User: Which surface of the target, a bacterial SiaB family protein kinase, does this minibinder cover?

Target: MISKNADLFALQQTLSQLDVMLCFNGSLTRTIIEELGLAIRKHLEEEAAEKSVVFDVFSIYIEQVQNIRHYAQRFAETAPEEFPRLNNAIIVIKQNGERYTVSSGNLVMHDDVAALAAHIDHIKSLDEKELRRFYKETLKKPRDLIVNGNGGAGLGLISMARLVKEPLYYSMQPIDDTHTFFTLAATL

Starting binder: RIRELPLDGNFSKEDVKLYFRIFYRFFSKFGNKEVLKEIKKTFDKLIEEGIYNIRIIFVFEED

Folding the sequences together gives this model.
């Protein structure tokens, strides 16, 4: 039987092998979002990262946690037993030299997988000029702000796509009969 | 270069306060203090008027 200390050592080694500088796993409370964001900024500044890198890493972090919170909030009133699982996330920031990858993982309902994947695939198909146009067009759209679902029309995914040095990466891993583990990675 | 951090949503009062604190604490190092003061007035007004059906876009301009 593997001891609990051996499990933690294996985790630490895995994080090191993946060049993880920061990993958070837990509930995305407002306090966590704020303080983790500040910790990310301070860590990058201590490593003398360029101001643009600090801003871009932080921006992607905020957009990813906002997407997760916004999605989970769909269920706060209609399926409150689902909310804690859906508002739980893993956030990983990797650094290899000057290259940063900001990744998140959270649960989504199976019913939302196809629309989310299609939205990300559409954004990934756009070049820089098309992304700028799509961003500006999305800004002009009036928004029905009674949000009863993850509309997927948010500016955050477009904004992240405009910042990254390679296409956004996502994965969909079914976990059980109703939930899929969704991951999103943005590399600067 | 202009950098933008867009936030969409029907924000609660606590969400507006959250994003104001994040903006102030994170961006105060990069921004003009007079601009930050005007942004605070705007957030305070939104909170006072109960206006949370908004789109918040943080803008940062590089030299």
């Amino acid at each position: 039987m593997i001891s609990k200390n051996a499990d933690l050592f294996a985790l630490q080694q895995t994080l090191s092998q993946l060049d993880v500088m920061l990993c958070f796993n837990g509930s995305l409370t407002r306090t966590i979002i704020e303080e983790l964001g500040l910790a990310i900024r301070k860590h990058l500044e201590e490593e003398a990262a360029e101001k643009s890198v600090v801003f871009d890493v932080f921006s992607i972090y905020i957009e990813q946690v906002q997407n997760i919170r916004h999605y989970a909030q769909r269920f706060a009133e209609t399926a409150p037993e689902e909310f804690p699982r859906l508002n739980n996330a893993i956030i990983v920031i990797k650094q290899n030299g000057e290259r940063y990858t900001v990744s998140s993982g959270n649960l989504v309902m199976h019913d939302d997988v196809a629309a989310l994947a299609a939205h990300i695939d559409h954004i990934k198909s756009l070049d820089e000029k098309e992304l700028r146009r799509f961003y500006k067009e999305t800004l002009k759209k009036p928004r029905d702000l009674i949000v009863n679902g993850n509309g997927g029309a948010g500016l955050g995914l477009i904004s992240m796509a405009r910042l990254v040095k390679e296409p956004l990466y996502y994965s969909m891993q079914p976990i059980d009969d109703t939930h899929t583990f969704f991951t999103l990675a943005a590399t600067l | 270069r202009i950098r933008e951090l867009p936030l969409d949503g029907n924000f609660s009062k606590e969400d507006v306060k959250l994003y104001f604190r994040i903006f102030y604490r994170f961006f105060s190092k990069f921004g003009n203090k007079e601009v930050l003061k005007e942004i605070k007035k705007t957030f305070d007004k939104l909170i006072e008027e109960g206006i949370y059906n908004i789109r918040i876009i943080f803008v940062f301009e590089e030299d």

Reply: A mostly helical face, with a hydrophobic stretch around the target's F55, F58 and I62, charged borders, and a patch around Y135 and L155. The binder meets it with a helix and two strands. All structures and outcomes here are computed, not measured.

User: The binder's F26 rests against the target's R41, V54, F55 and F58, F60 touches F55, and N53 has no lasting partner. True or false: F26→N, N53→L and F60→D together weaken binding.

Reply: True, predicted binding is far weaker, and no reliable pose emerges. Replacing aromatic rings with polar groups probably leaves the hydrophobic stretch poorly covered, though no mutation is tested alone.

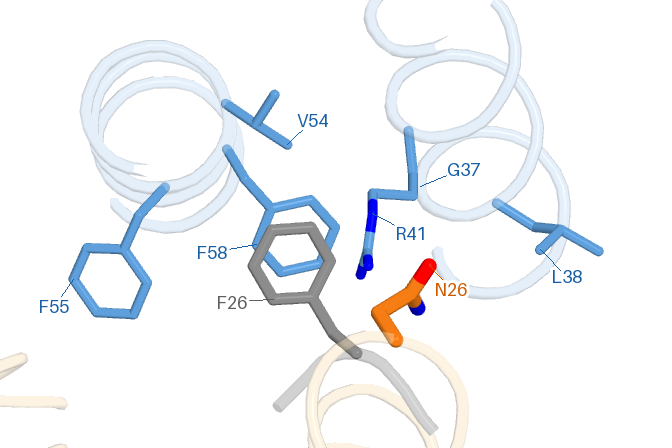
F26→N near the target's R41, V54, F55 and F58, with the old side chain gray, the new orange and target residues blue. The close-ups each come from a single predicted structure, whose polar contacts are dashed; some don't hold up in repeat predictions, and the text doesn't count them.

User: The binder's Y19 leans on the target's Q66 and hydrogen-bonds to it. Would binding be better or worse after Y19→K?

Reply: Far worse, the prediction says, with no dependable placement. A flexible, charged lysine seems a poor substitute for the ring.

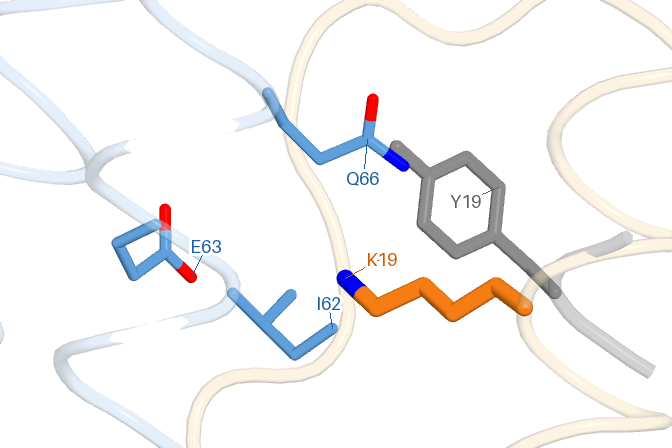
Y19→K beside the target's I62, E63 and Q66.

User: The binder's L7 only grazes the target's I62, E63 and Q66. If we introduce L7→Y, should we expect improvement?

Reply: No, expect a steep decline and an uncertain pose. Such light contacts don't explain it; perhaps the site tolerates a polar group poorly.

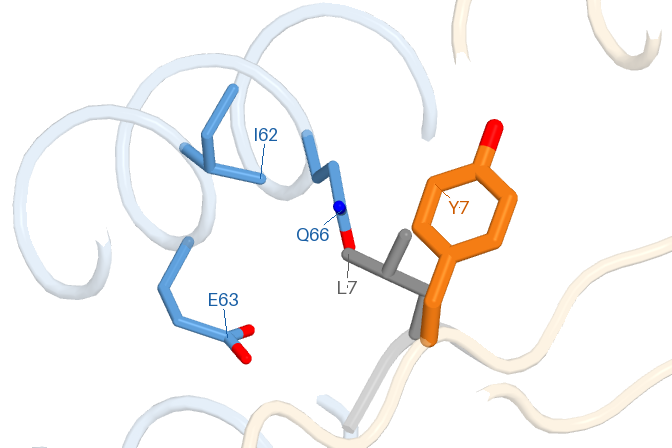
L7→Y beside the target's I62, E63 and Q66.

User: The binder's E4 hydrogen-bonds to the target's Y135, and F30 touches K51. Predict the consequence of E4→N, Y19→R, F30→W and N53→M.

Reply: Probably far weaker engagement, with no credible pose. A positive charge again replaces Y19, which may be enough, but the others could contribute.

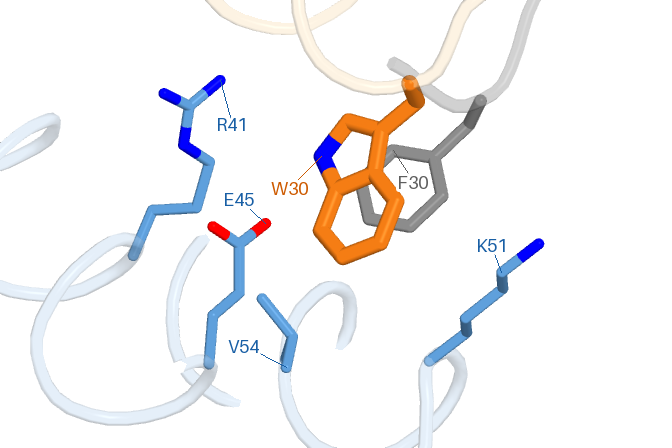
F30→W laid onto the earlier pose, near the target's R41, E45, K51 and V54.

User: The binder's P6 lies against the target's Y135, L155 and S159. Tell me whether P6→I affects binding.

Reply: It seems to: predicted binding improves greatly, making this the current lead. I6 keeps Y135 and L155 and adds a backbone hydrogen bond to Q66. Unlike proline, isoleucine has a backbone NH and suits a strand, which may explain the gain. The binder's F11 also reaches Q66 and H70, while Y19 loses its hydrogen bond.

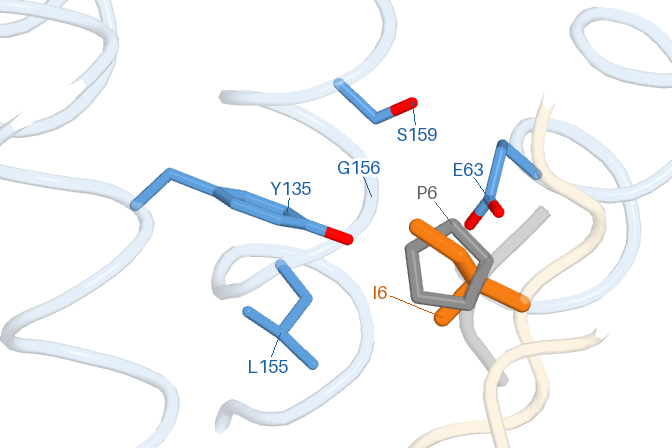
P6→I among the target's Y135, L155 and S159.

User: The binder's L18 touches the target's R30, I33 and E34, F30 touches K51 and V54, and D63 has no regular partner. True or false: L18→M, F30→M and D63→E weaken binding.

Reply: False, predicted binding strengthens, and all three join the current lead. M18 keeps R30 and I33, M30 and E63 hold nothing consistently, and the binder's G9 gains a backbone hydrogen bond to the target's R143. These contacts don't clearly explain the improvement.

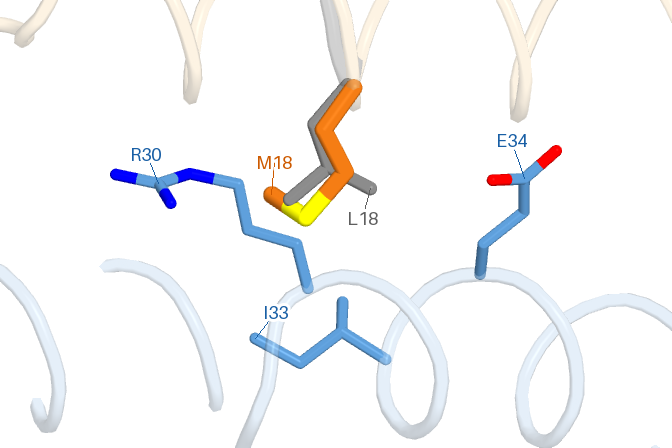
L18→M beside the target's R30, I33 and E34.

User: The binder's N10 skims the target's H70, R143 and N150, F27 touches F55, and K29 touches R41. Better or worse after N10→S, F27→N and K29→W?

Reply: Much worse, as modelled. W29 spreads over R41, E45, K51 and V54 and hydrogen-bonds to E45, but S10 and N27 lose touch. Gains at the edge may not repay losing the ring against F55.

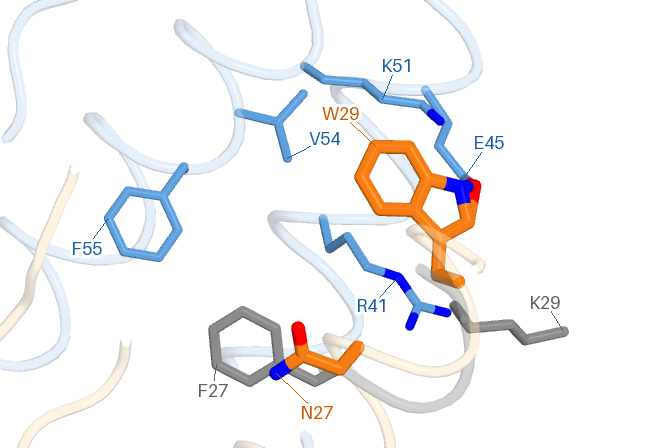
K29→W and F27→N near the target's R41, E45, K51, V54 and F55.

User: The binder's L7 and F11 meet the target's Q66, F11 also meets H70, and D15 forms salt bridges with R30 and R69. Should we expect improvement from L7→S, F11→Q and D15→Y?

Reply: No, expect a large drop, with no trustworthy pose. Losing both hydrophobic side chains and the charge pairing is a plausible cause.

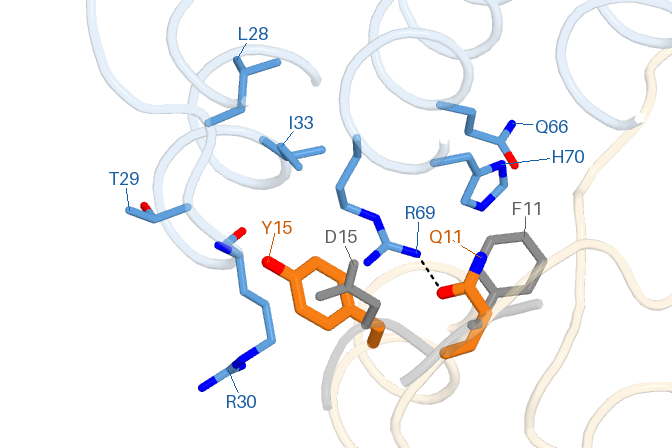
D15→Y and F11→Q near the target's R30, Q66, R69 and H70.

User: The binder's S12 brushes the target's R30, R21 forms a salt bridge with E34, and F26 still covers its patch. Predict the consequence of S12→E, R21→H and F26→L.

Reply: Probably weaker engagement. E12 gains a salt bridge with R30, but H21 hardly reaches E34 and L26 loses V54. The shorter side chains likely cost more than the new pair returns.

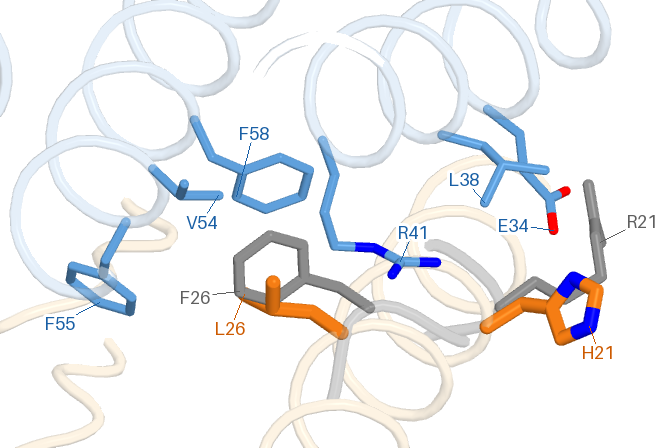
F26→L and R21→H near the target's E34, V54, F55 and F58.

User: The binder's L5 touches the target's F58, S59 and I62, I6 holds Y135, L155 and Q66, and R25 pairs with E34 and E35. Do L5→Y, I6→L and R25→P affect binding?

Reply: They seem to: predicted binding weakens sharply. Y5 hydrogen-bonds to Q66, but L6 keeps only L155. P25 gives up the salt bridges and probably distorts the binder's helix.

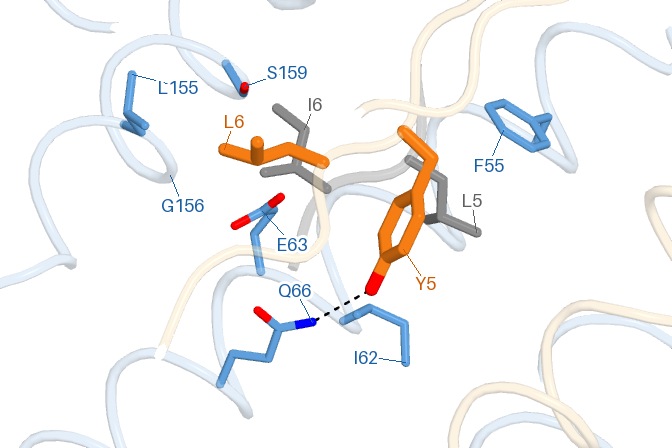
I6→L and L5→Y near the target's I62, Q66 and L155.

User: The binder's E4, L7 and R21 still meet the target's Y135, Q66 and E34, respectively. True or false: E4→M, L7→H and R21→N weaken binding.

Reply: True, predicted binding is much weaker and the placement unresolved. Removing two polar anchors while making position 7 more polar could account for it.

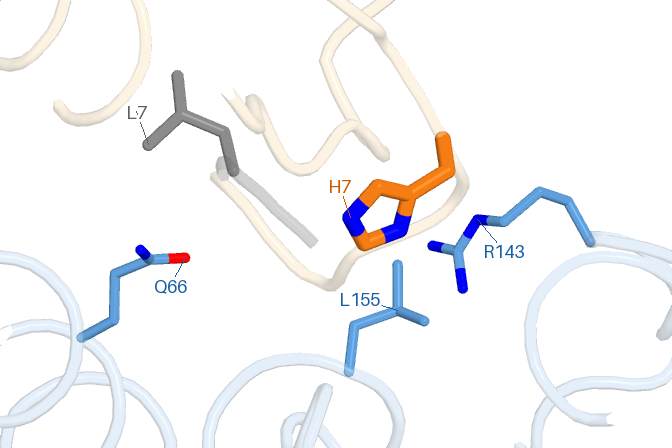
L7→H laid onto the earlier pose, near the target's Q66, R143 and L155.

User: The binder's L7 touches the target's Q66, Y19 touches I62 and Q66, and F27 touches F55. Better or worse after L7→T, Y19→H and F27→Q?

Reply: Far worse in the prediction, with no convincing pose. All three reduce hydrophobic surface, a likely shared cause.

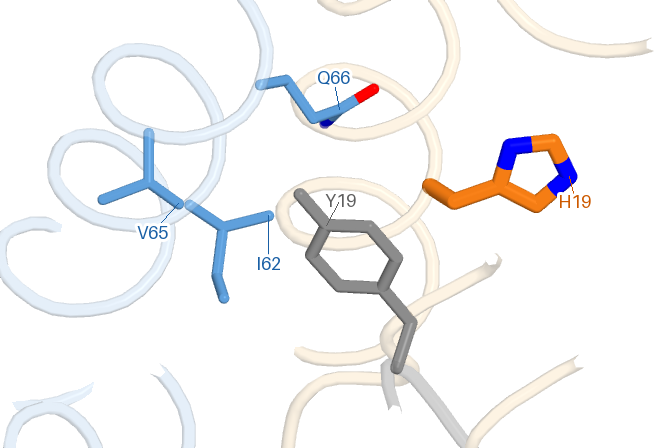
Y19→H laid onto the earlier pose, beside the target's I62, V65 and Q66.

User: Near I6, the binder's D8 forms a salt bridge with the target's R143 and a backbone hydrogen bond to Q66. The binder's R55 hydrogen-bonds to T138's backbone and touches R143 and L155. Should I6→Y, D8→W and R55→F help?

Reply: No, expect a large decline. Y6 keeps only Y135, W8 lies against I146, G152 and L155, and F55 of the binder finds no lasting partner. Bulky rings apparently cannot replace the lost polar bonds.

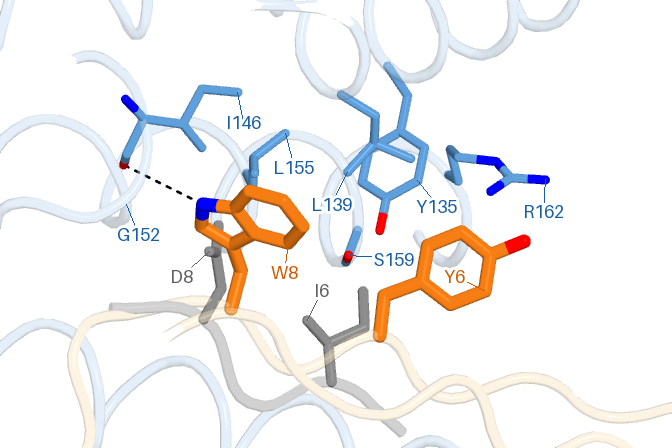
D8→W and I6→Y near the target's Y135, I146, G152 and L155.

User: The binder's E4, I6 and D8 line the target's Y135–L155 patch, and F26 covers the one around F55. Predict the consequence of E4→A, I6→Q, D8→S and F26→H.

Reply: Probably far weaker engagement. Q6 hydrogen-bonds to the target's E63, Y135 and S159, yet A4 and S8 make only glancing contact, and H26 loses R41 and V54. The new bonds presumably cannot offset those losses.

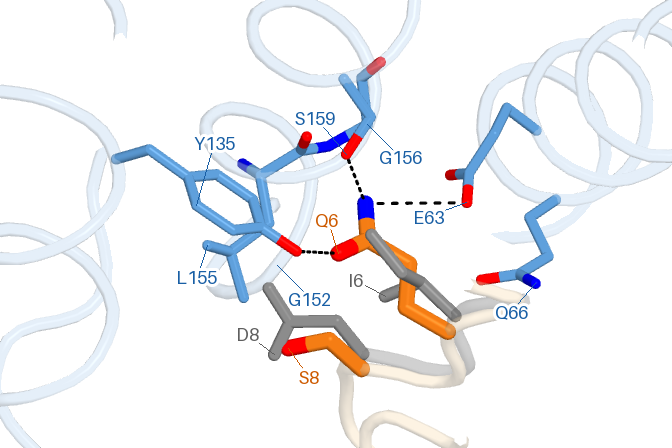
I6→Q and D8→S near the target's E63, Y135, L155 and S159.

User: The binder's I22 touches the target's I33, E34 and F58, I57 touches L139 and L155, and E62 has no stable partner. Tell me whether I22→L, I57→V and E62→L affect binding.

Reply: They seem to: predicted binding improves, and the current lead takes all three. L22 adds G37 and L38, and L62 reaches the target's S52 and F55, though V57 loosens its contacts. Wider hydrophobic coverage may be responsible, but no single mutation can be credited.

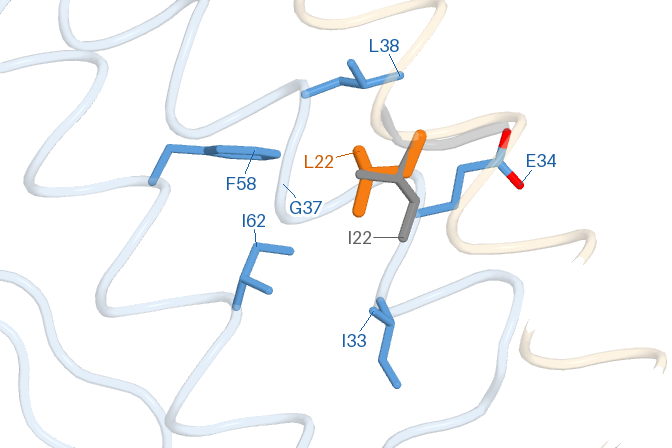
I22→L among the target's I33, E34, G37, L38 and F58.

User: The binder's D15 pairs with the target's R30 and R69, R21 pairs with E34, and F60 touches F55. The binder's R55 hydrogen-bonds to the T138 and K141 backbones, close to positively charged R143. True or false: D15→W, R21→N, R55→E and F60→V weaken binding.

Reply: True, predicted binding falls steeply and the pose is uncertain. Glutamate might suit R143, but it cannot donate those hydrogen bonds, and the group also removes salt bridges.

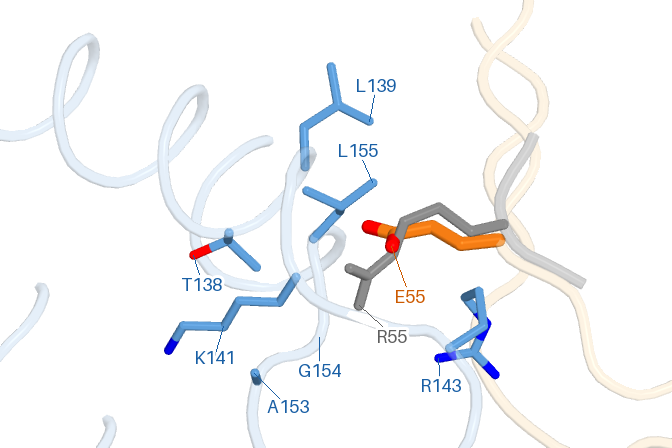
R55→E laid onto the earlier pose, near the target's T138, K141 and R143.

User: The binder's L7 now grazes the target's Q66, K29 touches R41, M30 touches K51, and I54 makes a backbone hydrogen bond to R143. Better or worse after L7→F, K29→E, M30→F and I54→V?

Reply: Better, by prediction, so all four carry forward. The restored F30 covers the target's K51, V54 and F55, with a backbone hydrogen bond to K51. E29 stays against R41, while the binder's F7 and V54 make only faint contact. Fuller coverage and an acid beside R41 may both help.

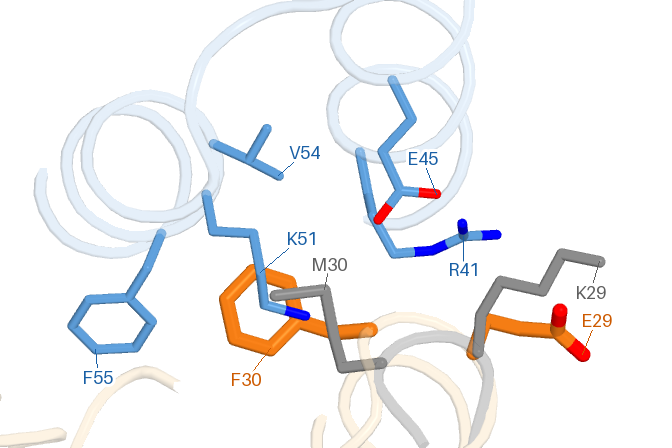
M30→F and K29→E near the target's R41, K51, V54 and F55.

User: Which design is best overall, and what does this target want?

Reply: That round's design, which has a confidently modelled interface and is predicted to bind far better than the start.

Final binder: RIRELIFDGNFSKEDVKMYFRLFYRFFSEFGNKEVLKEIKKTFDKLIEEGIYNVRIVFVFELE

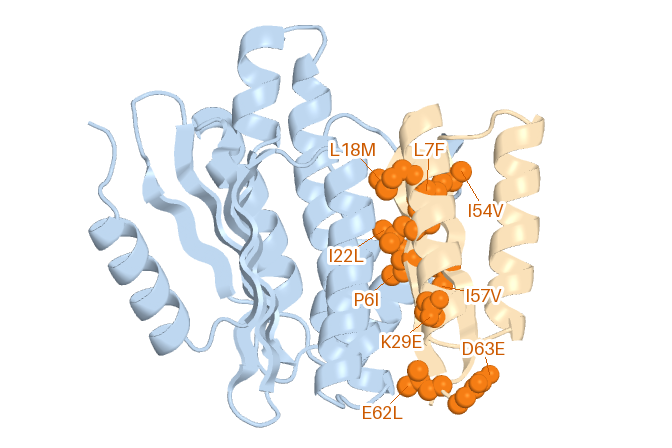
The final complex, target pale blue and binder pale orange, with side chains that differ from the start as orange spheres.

The predictions favor hydrophobic cover of the target's F55, F58 and neighbors, supplied by the binder's L22, F23, F26, F27, F30 and F60. They also favor isoleucine at binder position 6 against Y135 and L155, and tyrosine at 19 beside Q66; only those two preferences and the sensitivity of position 7 rest on single mutations.

Around this core, they favor complementary polar groups: the binder's D8 for the target's R143, D15 for R30 and R69, R21 and R25 for the acidic E34–E35 edge, E4 for Y135, and R55 for the T138 and K141 backbones.

They disfavor polar replacements for F26 or F27, positive charge at binder position 19, and polar groups at 7, where leucine and phenylalanine are tolerated. Avoid trading established salt bridges or hydrophobic cover for extra contacts elsewhere.